Target, a DNA-binding ferritin-like protein from Lactobacillus: MAYPKTEQALNQIVADLTQAHMVVHQHHWYMLGHRFIKLHFYLDKVMAELADQQDTVAERLIEINGSPISTYEEVLDATKIPDQKGSWDLSMDERFQIILDAYKTIRDDYEEGIKVSAAEGDDSTNDMLIEFHTAVEKRIWLLAAELGQRPGAGE

Starting design, a 69-residue minibinder: GDTPAQIERRAEKRKRRRASLLDAKDELQMFHDMTDSPEKKKLFAERRVEAQGMIAQVDIDDAEEKARQ

The site was a mostly helical surface where target residues Y42, W141, L142 and A145 formed a largely nonpolar patch, bordered by the basic K38, K45, K138, R139 and R150. The binder's first helix laid A24, L28, M30, F31 and M34 across it, with D23 and E27 forming salt bridges, while the second helix contributed K40, L43, F44, R47 and A51. All structures and effects here were computed, not measured, with each effect reflecting how a predicted interface scored. Each mutant was compared with the baseline, meaning the best design up to that point.

L28->Q was predicted to impair binding and was dropped. In the first helix, the binder's leucine had rested against target W141 and L142, and with glutamine the binder could not be placed reliably. That left no new contacts to inspect, but a polar amide is probably a poor substitute beside an indole ring and another leucine.

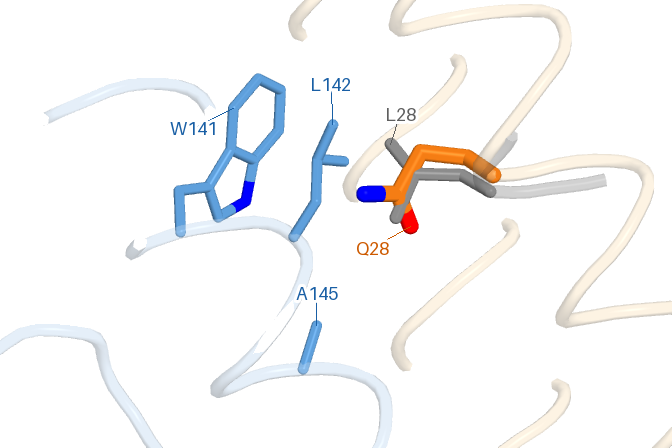
L28->Q near target W141, L142 and A145, with the old side chain in gray, the new one in orange and target residues in blue. Throughout, dashed lines are the polar contacts of just the one model drawn; some don't hold up in repeat predictions, and the text doesn't count them.

R47->Q scored far above the starting design and became the baseline. Both side chains lay against target W141 from the second helix, so the contact changes were elsewhere. Binder E50 gained a salt bridge to target R150, binder A24 reached W141, and binder S20 added a backbone hydrogen bond to target K138, although binder L43 lost touch with target A145. Plausibly, removing a positive charge near R150 relieved repulsion and let E50 pair with it.

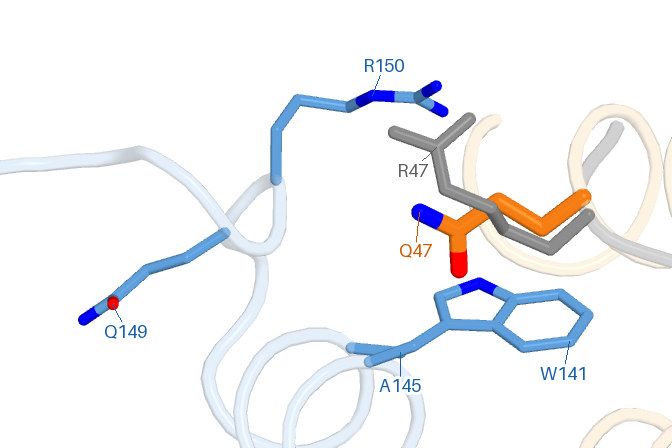
R47->Q with target W141, A145, Q149 and R150.

With R9->K/A24->S, predicted affinity was lower, so the baseline stood. Binder R9 had formed a salt bridge with target D127, which the lysine only grazed. Binder A24 had touched target W141 and L142, whereas serine kept just W141. The binder's E50 also lost target R150, and its A51 lost W141. Either the weakened charge pair or a hydroxyl on a nonpolar surface could have been responsible.

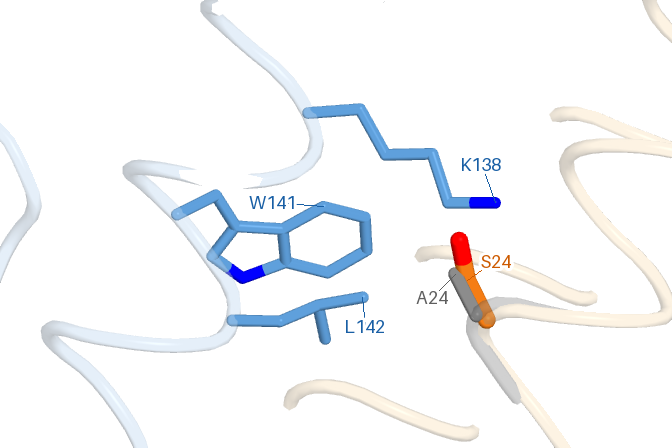
A24->S with target K138, W141 and L142.

A56->E left predicted binding essentially unchanged and was not kept. Neither alanine nor glutamate at this second-helix position made lasting contact with the target, so the new charge apparently had nothing to act on.

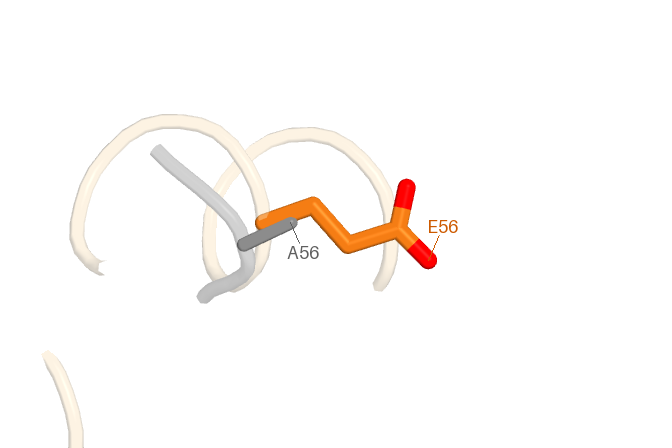
A56->E, with no target residue close enough to draw.

L43->F was predicted to improve binding and was carried forward. The binder's leucine had touched only target G148, while phenylalanine spread over A145, G148 and Q149, where a target helix runs into a loop. Alanine and glycine leave the backbone accessible, and a broad, flat ring probably covered that surface better. The gain came even though binder F31 lost contact with target L142.

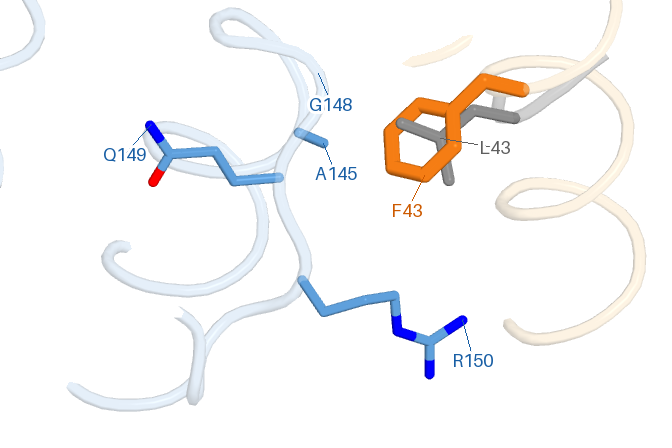
L43->F beside target A145, G148, Q149 and R150.

F44->I/A51->M scored below the new baseline and was set aside. Binder F44 had sat against target A145 and E146, but isoleucine only brushed A145. Methionine at 51 still met target W141, while binder A24 lost that contact and binder S20 and D23 lost bonds to target K138. New contacts from binder F31 and K40 did not compensate. A beta-branched residue may have fitted poorly at 44, or methionine may have crowded W141, but the pair could not separate these possibilities.

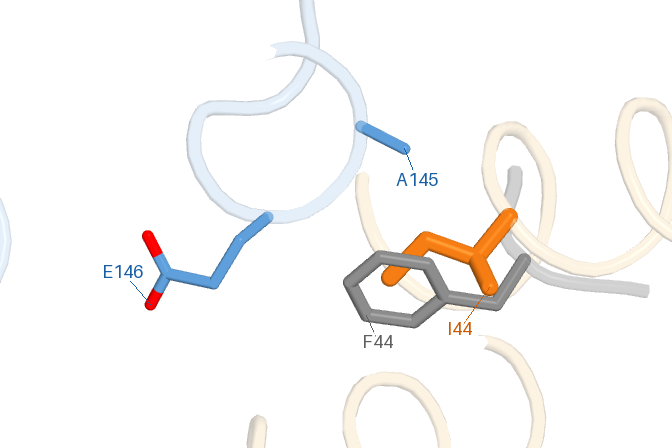
F44->I beside target A145 and E146.

For K13->R/A24->S, predicted affinity was far lower, and neither edit was kept. Arginine preserved the salt bridge from binder position 13 to target D127. Serine at 24 again held target W141 and lost L142, which binder F31 now touched. These modest changes did not explain so large a drop. Both mutants containing S24 had scored worse, which cast suspicion on it, though it was never tested alone.

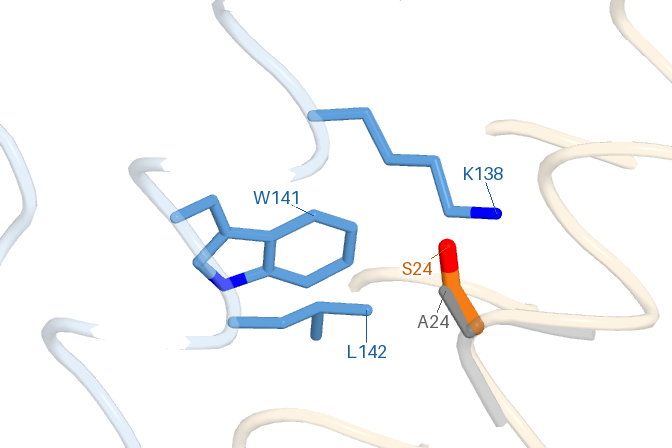
The A24->S edit beside target K138, W141 and L142.

K42->A/F44->L scored above the baseline and replaced it. Binder position 42 had no persistent target contact before or after, and leucine at 44 kept target A145 while giving up E146. Binder F31 reached target F96, and binder K40 gained a salt bridge to target D93 and a hydrogen bond to the E146 backbone. Meanwhile, binder K13, R16 and M34 lost target D127, E131 and K38, respectively.

The same F31 and K40 contacts had appeared with F44->I/A51->M, so they did not guarantee a gain. Leucine may have fitted A145 well, and alanine may have favored the helix or helped by removing positive charge, but neither edit could be credited alone.

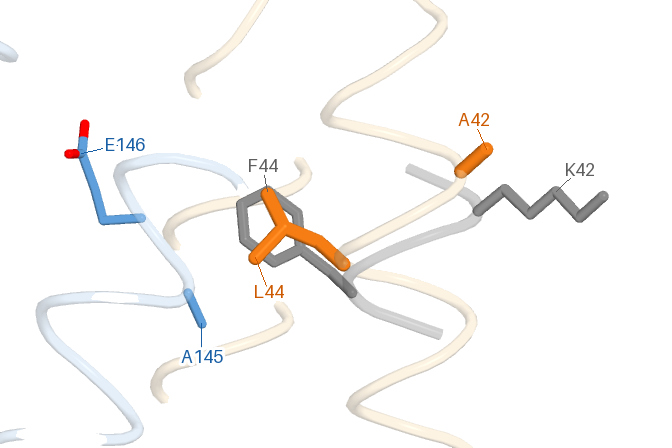
K42->A/F44->L with target A145 and E146.

F31->I was predicted to impair binding severely and was discarded. The binder's ring had spanned target Y42, F96 and E146. Isoleucine touched A145 and E146 but neither aromatic residue, and binder K40 lost its salt bridge to target D93. Restored salt bridges from binder R9 and R16 did not rescue it. The shorter, branched side chain likely could not fill the space next to the target's rings.

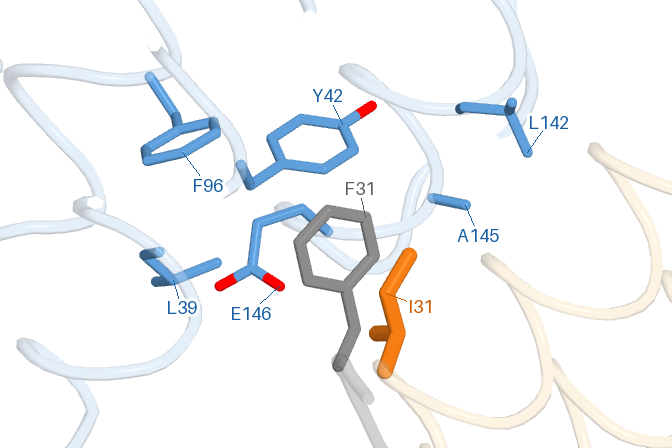
F31->I among target L39, Y42, F96, L142, A145 and E146.

D23->Y lowered predicted affinity, leaving the baseline in place. The binder's aspartate had paired with target K45 and K138, whereas tyrosine found no stable partner. Binder E27 also lost its salt bridge to K45, and binder S20 its backbone hydrogen bond to K138. A compact carboxylate seemed to suit these lysines in a way that a bulky, neutral ring could not.

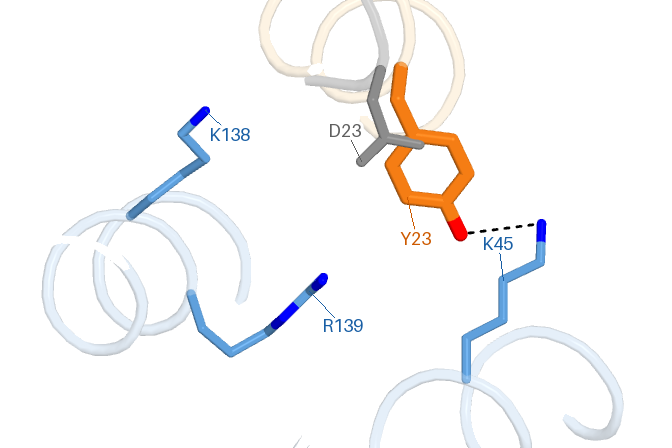
D23->Y near target K45, K138 and R139.

K40->R/I60->A scored about level with the baseline and was not adopted. Arginine kept the binder's links to target D93 and the E146 backbone and added contact with L147, while binder E27 lost its hydrogen bond to target Y42. Binder position 60 stayed out of the interface. One long cation appeared to do much the same job as the other.

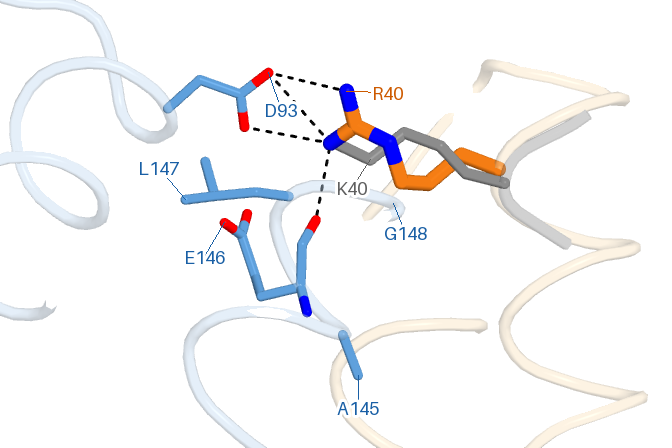
K40->R with target D93, A145, E146, L147 and G148.

K40->Q made little difference to predicted affinity, so lysine stayed. Glutamine gave up the salt bridge to target D93 but hydrogen-bonded to the backbone of target A145 and E146. Binder F31 traded target F96 for L142, and binder E27 and M34 picked up target L142 and K38, respectively. The D93 pairing therefore looked replaceable, at least when other contacts formed.

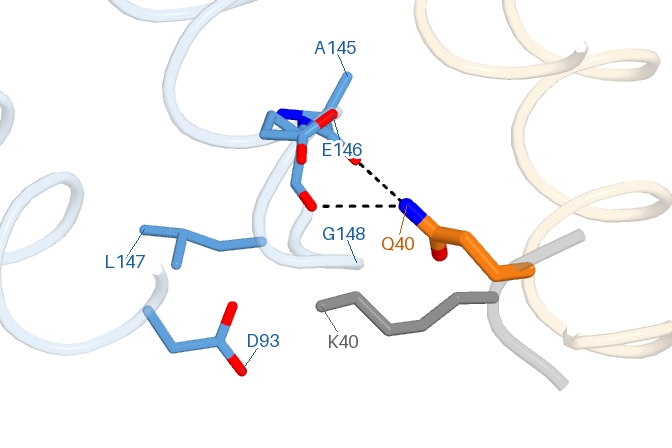
K40->Q with target D93, A145, E146, L147 and G148.

A56->E, tried on the current baseline, again had no appreciable effect on predicted binding and was left out. As before, neither side chain engaged the target consistently.

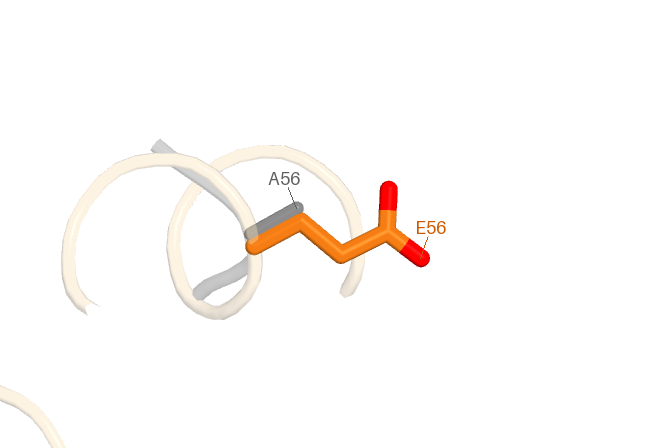
The binder's A56->E edit, with no target residue near enough to show.

F43->H scored on a par with the baseline, which was retained. Histidine still covered target A145 and G148, and it met Q149 through a hydrogen bond to the backbone. Binder E27 gained contact with target L142 and lost its hydrogen bond to target Y42. Together with the earlier gain over leucine, this suggested that a flat ring mattered more at 43 than hydrophobicity did.

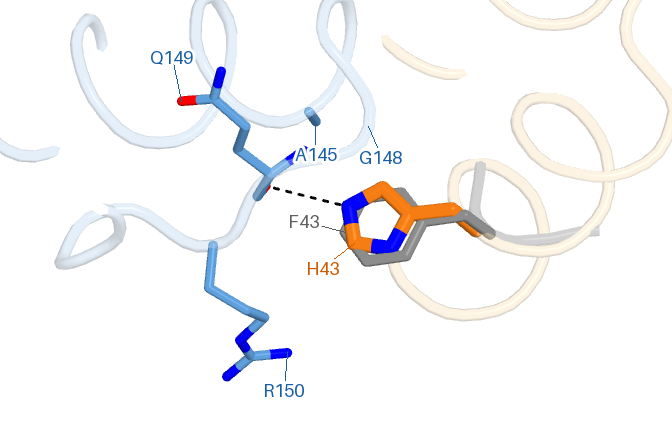
F43->H beside target A145, G148, Q149 and R150.

With Q47->E, predicted affinity held roughly steady, and glutamine was kept. Both binder residues hydrogen-bonded to target W141, and glutamate also lay against target R150 and formed a salt bridge with it. The cost of desolvating the charge may have cancelled the benefit, especially as binder E50 already paired with R150. Losing arginine at 47 seemed to matter more than gaining an acid.

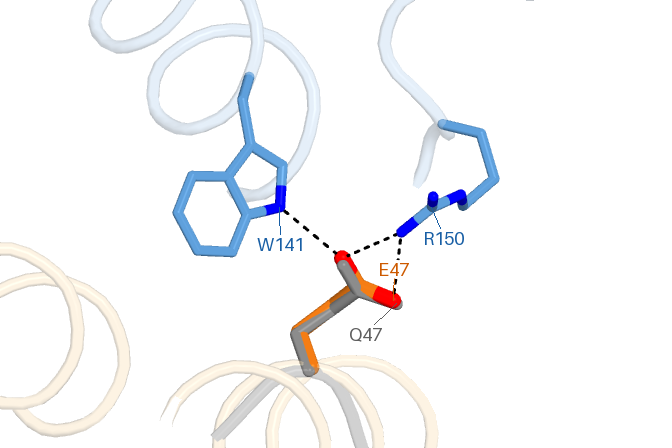
Q47->E with target W141 and R150.

F31->N/M34->S scored far below the baseline and was rejected. Binder F31 had contacted target Y42, F96 and E146, and binder M34 had leaned on target L39. With small polar residues at both positions, no trustworthy binding arrangement emerged. Loss of nonpolar contact was the likely cause, in line with F31->I, though the share due to M34 remained unknown.

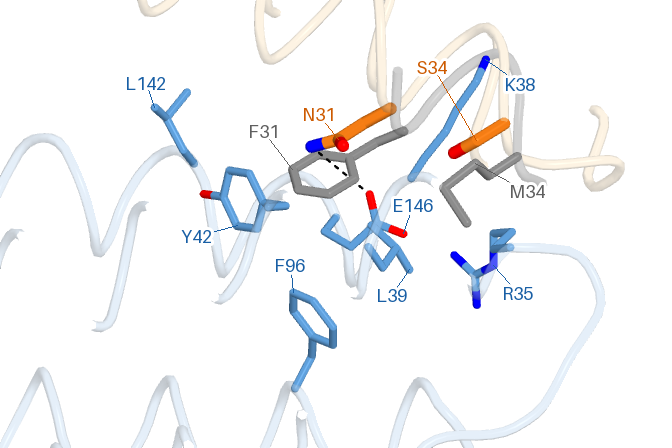
F31->N/M34->S among target R35, K38, L39, Y42, F96, L142 and E146.

The best design carried K42->A/L43->F/F44->L/R47->Q, had a confidently predicted interface and scored far above the start.

Final sequence: GDTPAQIERRAEKRKRRRASLLDAKDELQMFHDMTDSPEKKAFLAEQRVEAQGMIAQVDIDDAEEKARQ

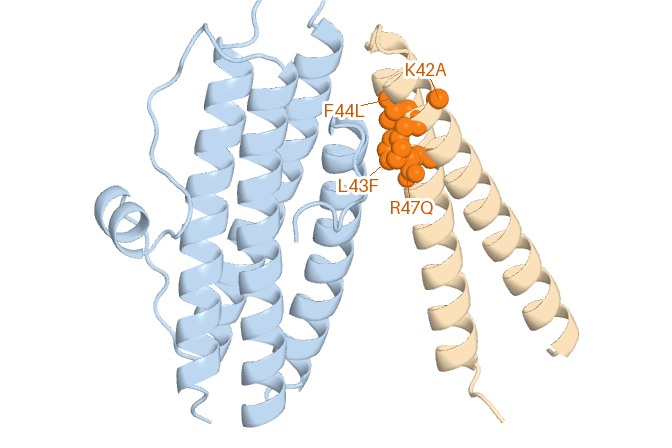
The whole final complex, with the target in pale blue, the binder in pale orange and side chains that differ from the start as orange spheres.

Overall, the predictions favored a nonpolar center on the binder's first helix: A24 and L28 against target W141 and L142, and aromatic F31 against target Y42, flanked by M30 and M34. Around it they favored acids facing the target's basic rim, with binder D23 and E27 meeting K45, K138 and R139, and binder E50 meeting R150, although only D23 was tested directly. On the second helix, they favored a flat ring at 43, glutamine or glutamate at 47, and leucine at 44 in combination with alanine at 42. Binder position 40 accepted lysine, arginine or glutamine, each donating a hydrogen bond to the target backbone, and position 56 was indifferent to glutamate.

The binder residues to avoid, by these predictions, were arginine at 47, a polar side chain like glutamine at 28, a bulky neutral one like tyrosine at 23, and a smaller replacement for the ring at 31. Serine at 24 and isoleucine at 44 with methionine at 51 also looked unfavorable, on the weaker evidence of paired edits.